An exposed strand edge beside a helix poses a mixed chemical problem. The strand offers backbone groups that need hydrogen-bond partners in a precise geometry, while the helix displays aromatic, polar and charged side chains, and a binder must suit both surfaces at once. Here that site belongs to a putative pterin-4-alpha-carbinolamine dehydratase from Photobacterium, and the binder is a miniprotein of 88 residues.

The target sequence: MTSLDKLKCEACHSGSPKLSDDVLAEYMEALPEWQVINPNGVNRITRTFKFSNYKQAWEFSNKVSQLAEEEFHHPTLVLEWGKVTVTWWTHDIKGIHLNDVICAKNTEKLFLS

The starting binder: VSNLDNLPPSQRLALRLLREQARALGVSIEAYREGEPGRARLIVRASFSMGFELIVILPPEDLESEEELREFARSVGRMWAFAKRRSQ

Co-folded model of the target and the binder:
């Protein structure tokens, strides 16, 4: 399985494949701080990033928004005091695409940098 | 329509500023409170095409300052403007 660090997001449309549960589980081993959740039967990957104040959380959310612009792929983003919850999933396929996993990795790089 | 008459000061200012941003950008937002009386959070949801949502949650506690709230609202506005451009 190719390392996430080497993968690039690709264009996605309604016919693009969801990751199978087995393939997703393998990628999630590289994302130990993220969780798979299944609200309303739709798999998503999510992580809450914690900060000391709203300004740090806001600055991080701006970086995630810019990542989304660069990759042409959007998370659900919840900004609150001292926390940003980022949830990657693909609306067109109602599930998790490889792009979501790639974006999750890139999101945590923004946090570590 | 939800009861937004008795918001804590920080939530009241934040909502006003966020509504100003939404009006200026032509972004549709929905605001409501969630939680127990006295501890309710203010939820501001912006919706875009394809079911994309950006959600801002303000706690009942006062934030640091009016200047910080204004900066916060401008940042949310930039995120909304970006999302709107992508949804068209």
């Amino acid at each position: 399985m190719t390392s996430l660090d080497k993968l690039k997001c690709e264009a996605c449309h309604s016919g693009s494949p969801k990751l199978s549960d087995d393939v997703l589980a393998e990628y999630m081993e590289a994302l130990p701080e993220w969780q798979v959740i299944n609200p309303n039967g739709v798999n998503r990957i999510t992580r809450t990033f914690k900060f000391s104040n709203y300004k740090q959380a806001w600055e991080f959310s701006n970086k995630v928004s810019q990542l989304a612009e660069e990759e042409f792929h959007h998370p659900t983003l919840v900004l609150e005091w001292g926390k940003v919850t980022v949830t990657w999933w693909t609306h067109d396929i109602k599930g998790i695409h490889l792009n979501d996993v790639i974006c999750a990795k890139n999101t945590e790089k923004l946090f570590l940098s | 329509v939800s009861n937004l008459d008795n918001l804590p000061p920080s939530q009241r200012l934040a909502l006003r500023l966020l509504r100003e941003q939404a009006r200026a950008l032509g972004v549709s937002i929905e605001a409501y409170r969630e939680g127990e009386p006295g501890r309710a959070r203010l939820i501001v949801r912006a919706s875009f095409s394809m079911g994309f949502e950006l959600i801002v949650i303000l706690p009942p506690e006062d934030l640091e300052s009016e200047e910080e709230l204004r900066e916060f609202a401008r940042s949310v506005g930039r995120m909304w403007a970006f999302a709107k451009r992508r949804s068209q």

Every structure and binding effect described here comes from computation, and none has been measured.

In the starting model, the binder's third strand pairs with the backbone of target L77 and L79. Its second helix runs along target W58, N62 and E69. Each variant is compared with the baseline, meaning the best design so far, which is initially the starting binder.

L54Q changes a leucine on the binder's third strand that rests against target L77. The predicted stability of the complex is essentially unchanged. Glutamine keeps that contact and adds hydrogen bonds to the backbone of target P75 and L77. These may only repay the cost of taking an amide out of water. The baseline keeps leucine.

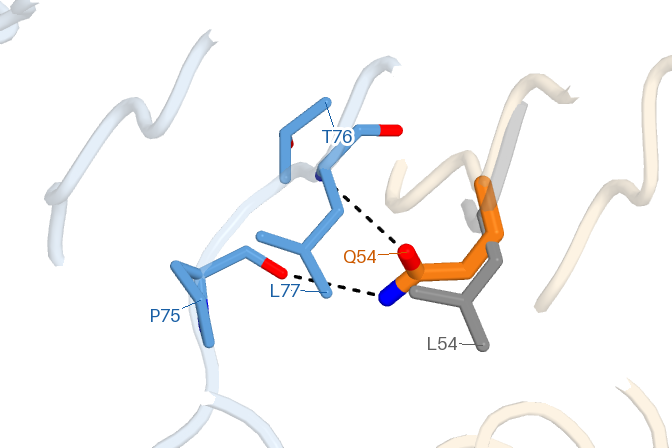
Binder substitution L54Q, with the old side chain in gray, the new one in orange, and target P75, T76 and L77 in blue. Only one of the repeated predictions is pictured each time, with dashes for its possible hydrogen bonds; a bond that most other predictions lack is treated as absent in the text.

On the binder's second helix, E68 has no consistent contact with the target. The substitution E68L is predicted neither to stabilize nor to destabilize the complex appreciably. Leucine does reach target W58, but an added hydrophobic contact need not be a net gain, and this one is not carried forward.

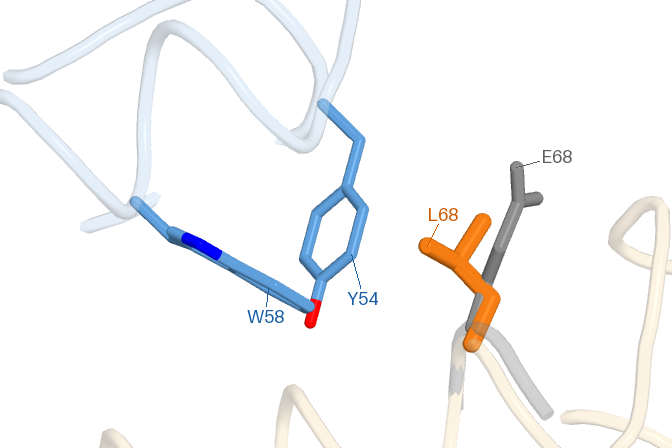
Binder substitution E68L with target Y54 and W58.

S75T adds a methyl group to a serine of the same helix, which lies against target W58 and hydrogen-bonds to both W58 and N62. Predicted stability stays about level. Threonine holds the packing but loses the hydrogen bonds, suggesting that they contribute little on balance. Serine stays.

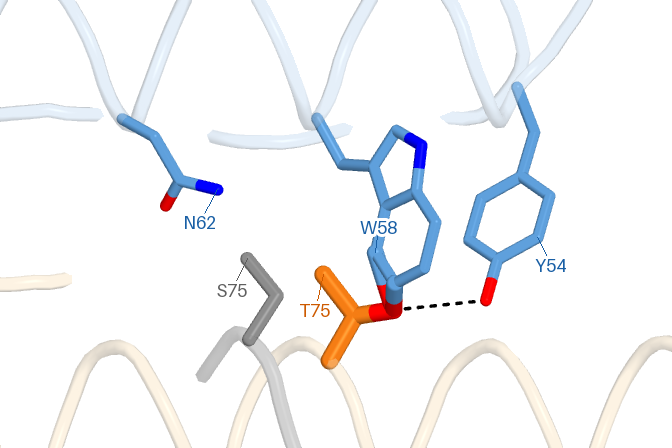
Binder substitution S75T with target Y54, W58 and N62.

Binder R78, also on the second helix, only grazes target W58. With R78Y, the complex is predicted to be about as stable as before. Tyrosine finds no lasting partner, and binder P59 loses its contact with target W81. Neither side chain at position 78 seems to do much for the interface, and the baseline stands.

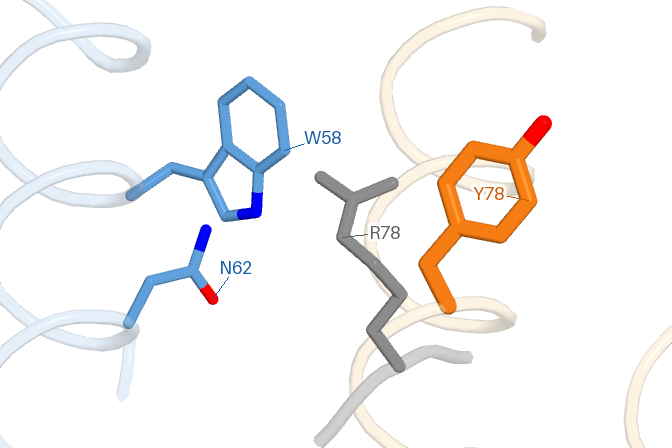
Binder substitution R78Y with target W58 and N62.

One turn along the helix, F82R replaces a binder phenylalanine that lies against target E69. This substitution is predicted to stabilize the complex greatly. Arginine forms a salt bridge with E69 and packs against both it and target S65, while binder M79 gains contact with target N62. The likely reason is that a carboxylate previously facing a nonpolar ring now has a positive partner, whose long side chain can still pack. F82R enters the baseline.

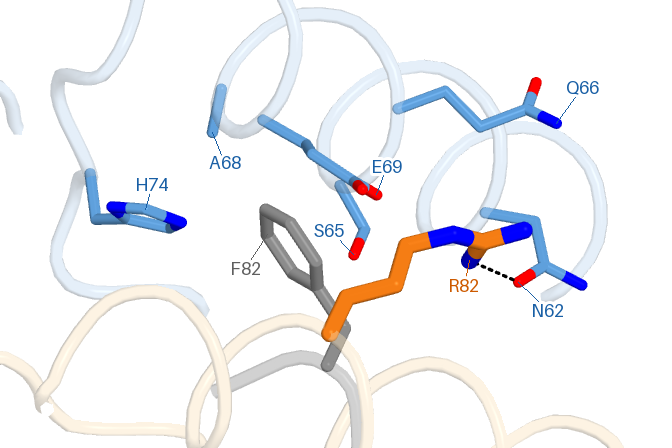
Binder substitution F82R with target N62, S65, Q66, A68, E69 and H74.

E53A shortens a residue on the binder's third strand whose backbone hydrogen-bonds to that of target L77. It is predicted to destabilize the complex. The backbone bond survives, so the contacts do not explain the loss. Poorer support for the strand or the removal of a charge could contribute. Glutamate is retained.

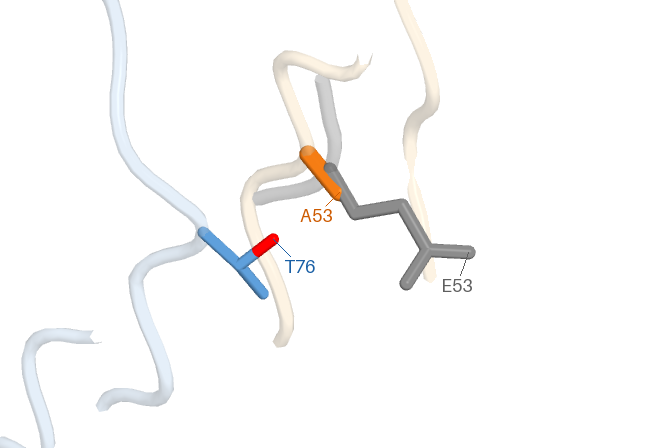
Binder substitution E53A with target T76.

In the same strand, binder G51 makes only glancing contact with target T76, W89 and H91. The variant G51Y is predicted to destabilize the complex severely. Tyrosine packs against H91 and binder S75 picks up a hydrogen bond to target W58, but the backbone bond between binder E53 and target L77 disappears. Fitting a ring where there was no side chain probably pries the paired strands apart at this end. Glycine stays.

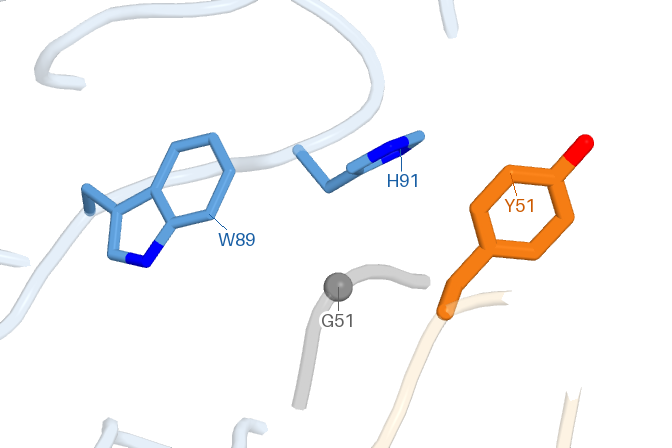
Binder substitution G51Y with target W89 and H91.

R85Y exchanges an arginine of the binder's second helix that forms a salt bridge with target E69. The prediction is a less stable complex. Tyrosine makes no sustained target contact, and packing is also lost between binder F72 and target W58 and between binder M79 and target S65. Removing the charge pair may loosen the helix along its length, and the variant is set aside.

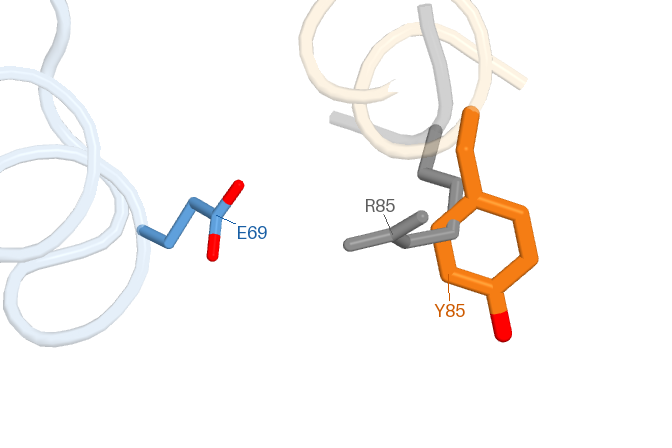
Binder substitution R85Y with target E69.

Toward the other end of that helix, binder E71 leans on target W58. Substituting methionine, E71M, is predicted to destabilize the complex. Although more hydrophobic, methionine fails to settle against the target. Binder F72, M79 and R82 also lose their packing against target W58, S65 and E69, respectively, which suggests a shift in how the helix sits. The baseline keeps E71.

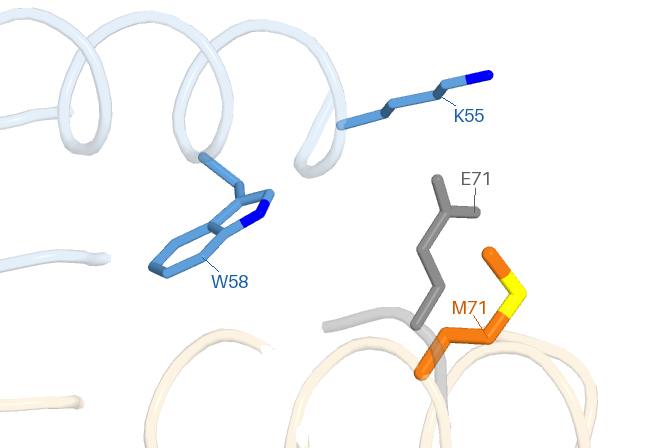
Binder substitution E71M with target K55 and W58.

R82D reverses the charge of the binder arginine that touches target S65 and pairs with E69. The complex is predicted to be destabilized. Aspartate scarcely reaches E69, binder F72 parts from target W58, and binder M79 parts from target S61 and S65. A short acidic side chain probably both packs poorly and repels E69, consistent with the reading of F82R. Arginine remains.

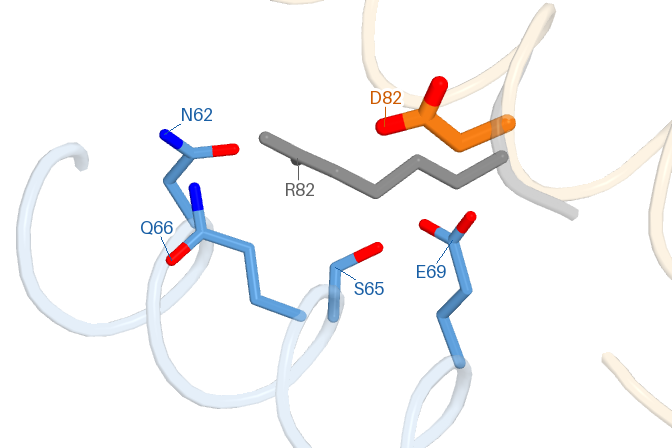
Binder substitution R82D with target N62, S65, Q66 and E69.

Binder I55 lies in the middle of the strand pairing, with its backbone bonded to target L77 and L79 and its side chain against V78. I55F is predicted to destabilize the complex strongly. Phenylalanine preserves all of these contacts and even adds target T76, so the contacts alone give no explanation. One possibility is that the compact, beta-branched isoleucine fits the sheet better than a broad ring. The substitution is dropped.

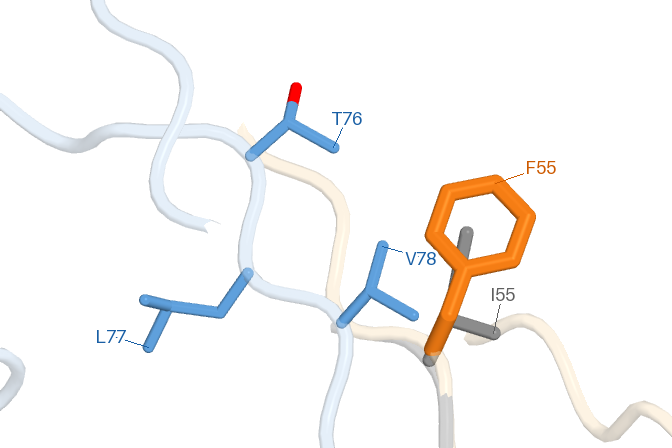
Binder substitution I55F with target T76, L77 and V78.

I55Y puts tyrosine in place of the same isoleucine beside target V78. This variant is also predicted to destabilize the complex, though less severely. Tyrosine contacts target T76 and V78 and keeps the backbone pairing, just as phenylalanine does. Both results fit a position ill suited to aromatic bulk, although why the hydroxyl softens the penalty is unclear. Isoleucine stays.

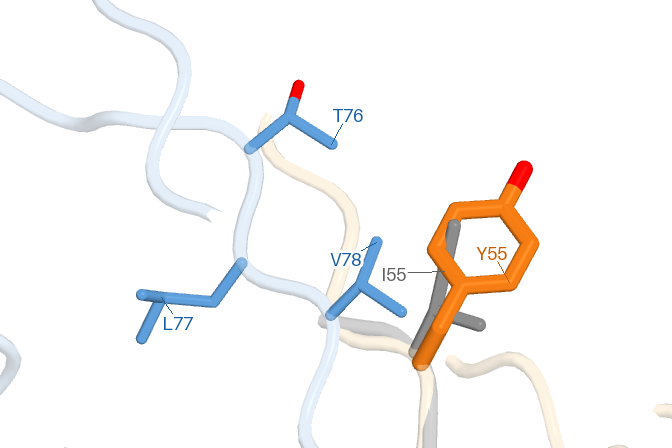
Binder substitution I55Y with target T76, L77 and V78.

R85A returns to the helical arginine that bridges to target E69 and trims it to a methyl group. A large destabilization is predicted. Alanine has no dependable contact with the target. Since tyrosine and alanine both give up the salt bridge and both fare worse, positive charge here appears valuable in this baseline, which keeps R85.

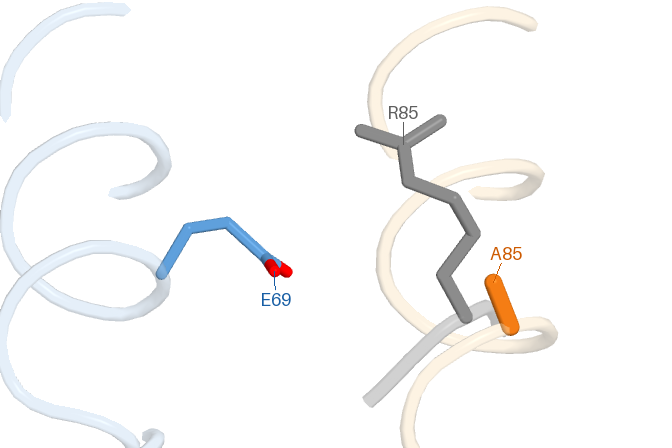
Binder substitution R85A with target E69.

In the current baseline, F72 of the binder's second helix packs against target W58 and L79. F72L is predicted to stabilize the complex. Leucine sits against target Y54 and W58, and new hydrogen bonds appear from the backbone of binder I57 to Y54 and from binder E64 to target W81. The smaller side chain may let neighboring parts of the binder settle closer while keeping the patch hydrophobic. The baseline becomes F72L/F82R.

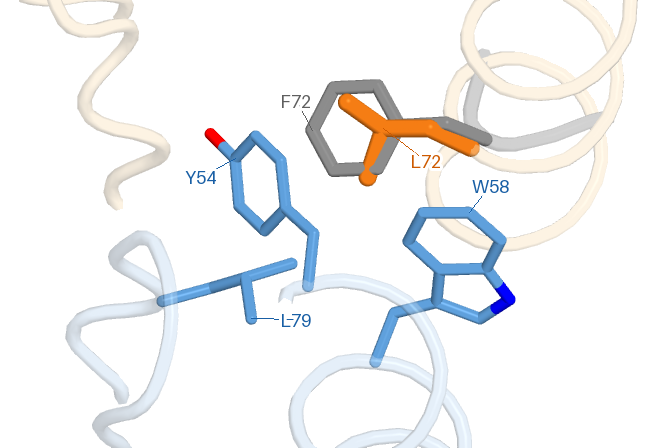
Binder substitution F72L with target Y54, W58 and L79.

E64L alters a binder loop residue that touches target Y54 and W81 and hydrogen-bonds to the latter. It leaves predicted stability much the same. Leucine retains only the Y54 contact, so either the interaction with W81 is worth little or nonpolar packing makes up for it. Glutamate is kept.

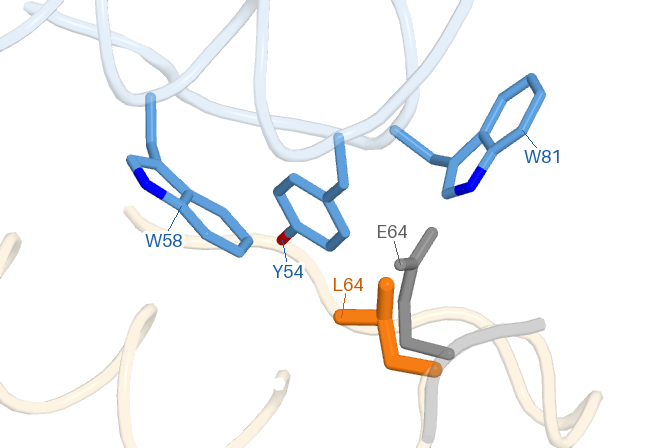
Binder substitution E64L with target Y54, W58 and W81.

S75M lengthens the binder's helical serine, which now rests on target W58 and hydrogen-bonds to N62. The substitution is predicted to destabilize the complex. Methionine packs against W58 and makes a backbone hydrogen bond with it, but the bond to N62 is gone. Binder M79 moves from target S65 to W58, binder L72 loses W58, and binder R82 loses a hydrogen bond to S65. Because threonine gives up the N62 bond without penalty, crowding is the likelier cause. Serine stays.

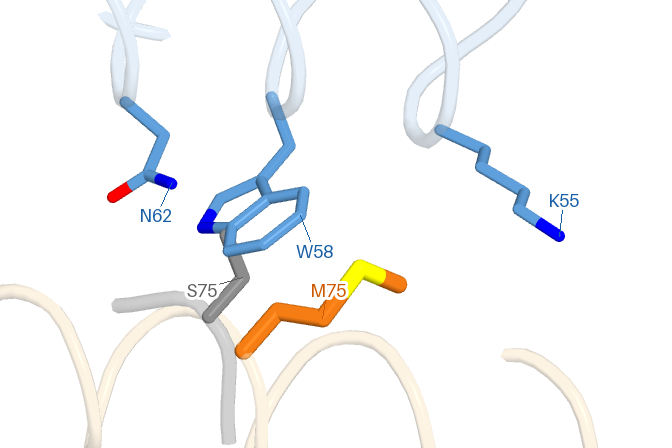
Binder substitution S75M with target K55, W58 and N62.

E71Q swaps the binder's helical glutamate against target W58 for its neutral amide. No real change in stability is predicted. Glutamine maintains the W58 contact that methionine loses, suggesting that shape and a polar tip matter more here than negative charge. The baseline is unchanged.

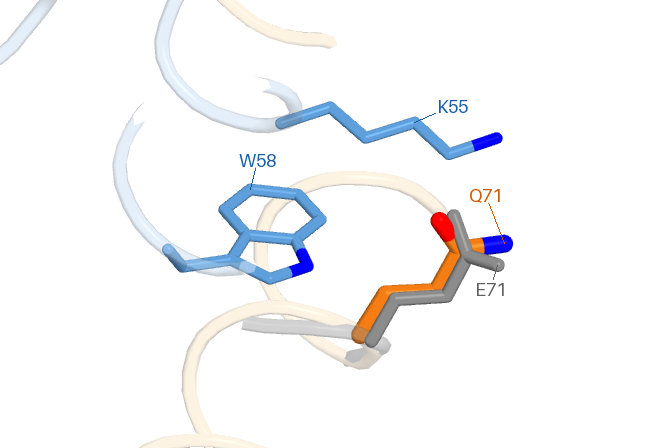
Binder substitution E71Q with target K55 and W58.

In the loop leading into the binder's third strand, M50 just brushes target H91 and D92. M50N is predicted to stabilize the complex. Asparagine lies against target H74 and forms both side-chain and backbone hydrogen bonds with it. Binder E53 gains a backbone bond to target P75, along with packing and a hydrogen bond to T76. This extended pairing apparently outweighs the loss of binder R85's salt bridge with target E69 and of binder R86's contact with H74. M50N is carried forward.

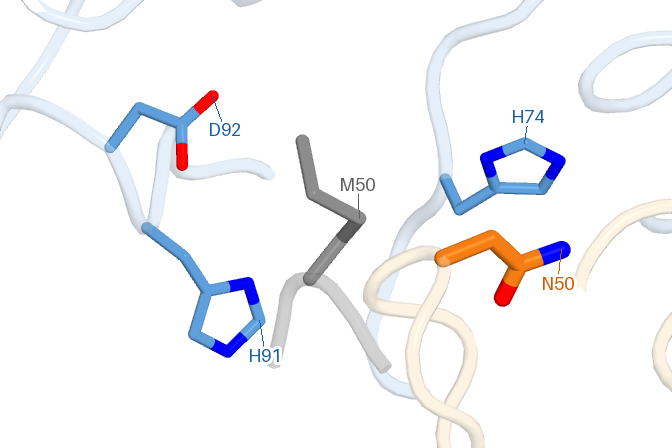
Binder substitution M50N with target H74, H91 and D92.

The best design overall is M50N/F72L/F82R. It is predicted to form a far more stable complex than the starting binder, and its interface is modelled with confidence.

The final sequence: VSNLDNLPPSQRLALRLLREQARALGVSIEAYREGEPGRARLIVRASFSNGFELIVILPPEDLESEEELRELARSVGRMWARAKRRSQ

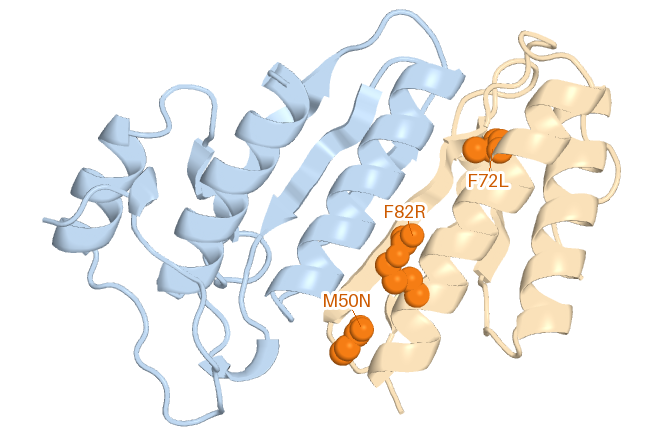
The whole final complex, with the target in pale blue, the binder in pale orange and the side chains that differ from the start as orange spheres.

The predictions favor a binder that pairs a strand with target P75, L77 and L79 and lays a helix along the face from Y54 to E69. On the binder's strand, F52, L54, I55 and I57 supply nonpolar packing, while R41 on the neighboring strand pairs with target E80. Among the residues tried, the preferences are a hydrogen-bonding asparagine at binder position 50, glycine at 51, glutamate at 53 and isoleucine at 55.

On the binder's helix, the aromatic patch of target Y54 and W58 is best met by leucine at 72, glutamate or glutamine at 71, and a small residue at 75. Further along, binder M79 covers target S61, N62 and S65, and arginines are favored at binder positions 82 and 85. In the final model, R82 hydrogen-bonds to target N62 and S65 while binder R86 holds the salt bridge to E69, so long cationic side chains in this region may matter more than any one fixed pair.

The predictions disfavor aromatic rings at binder positions 51 and 55, alanine at 53, methionine at 71 or 75, and the removal of positive charge near target E69. Added contact is no guarantee of a gain at this site, since a larger side chain can touch more of the target and still give a less stable predicted complex.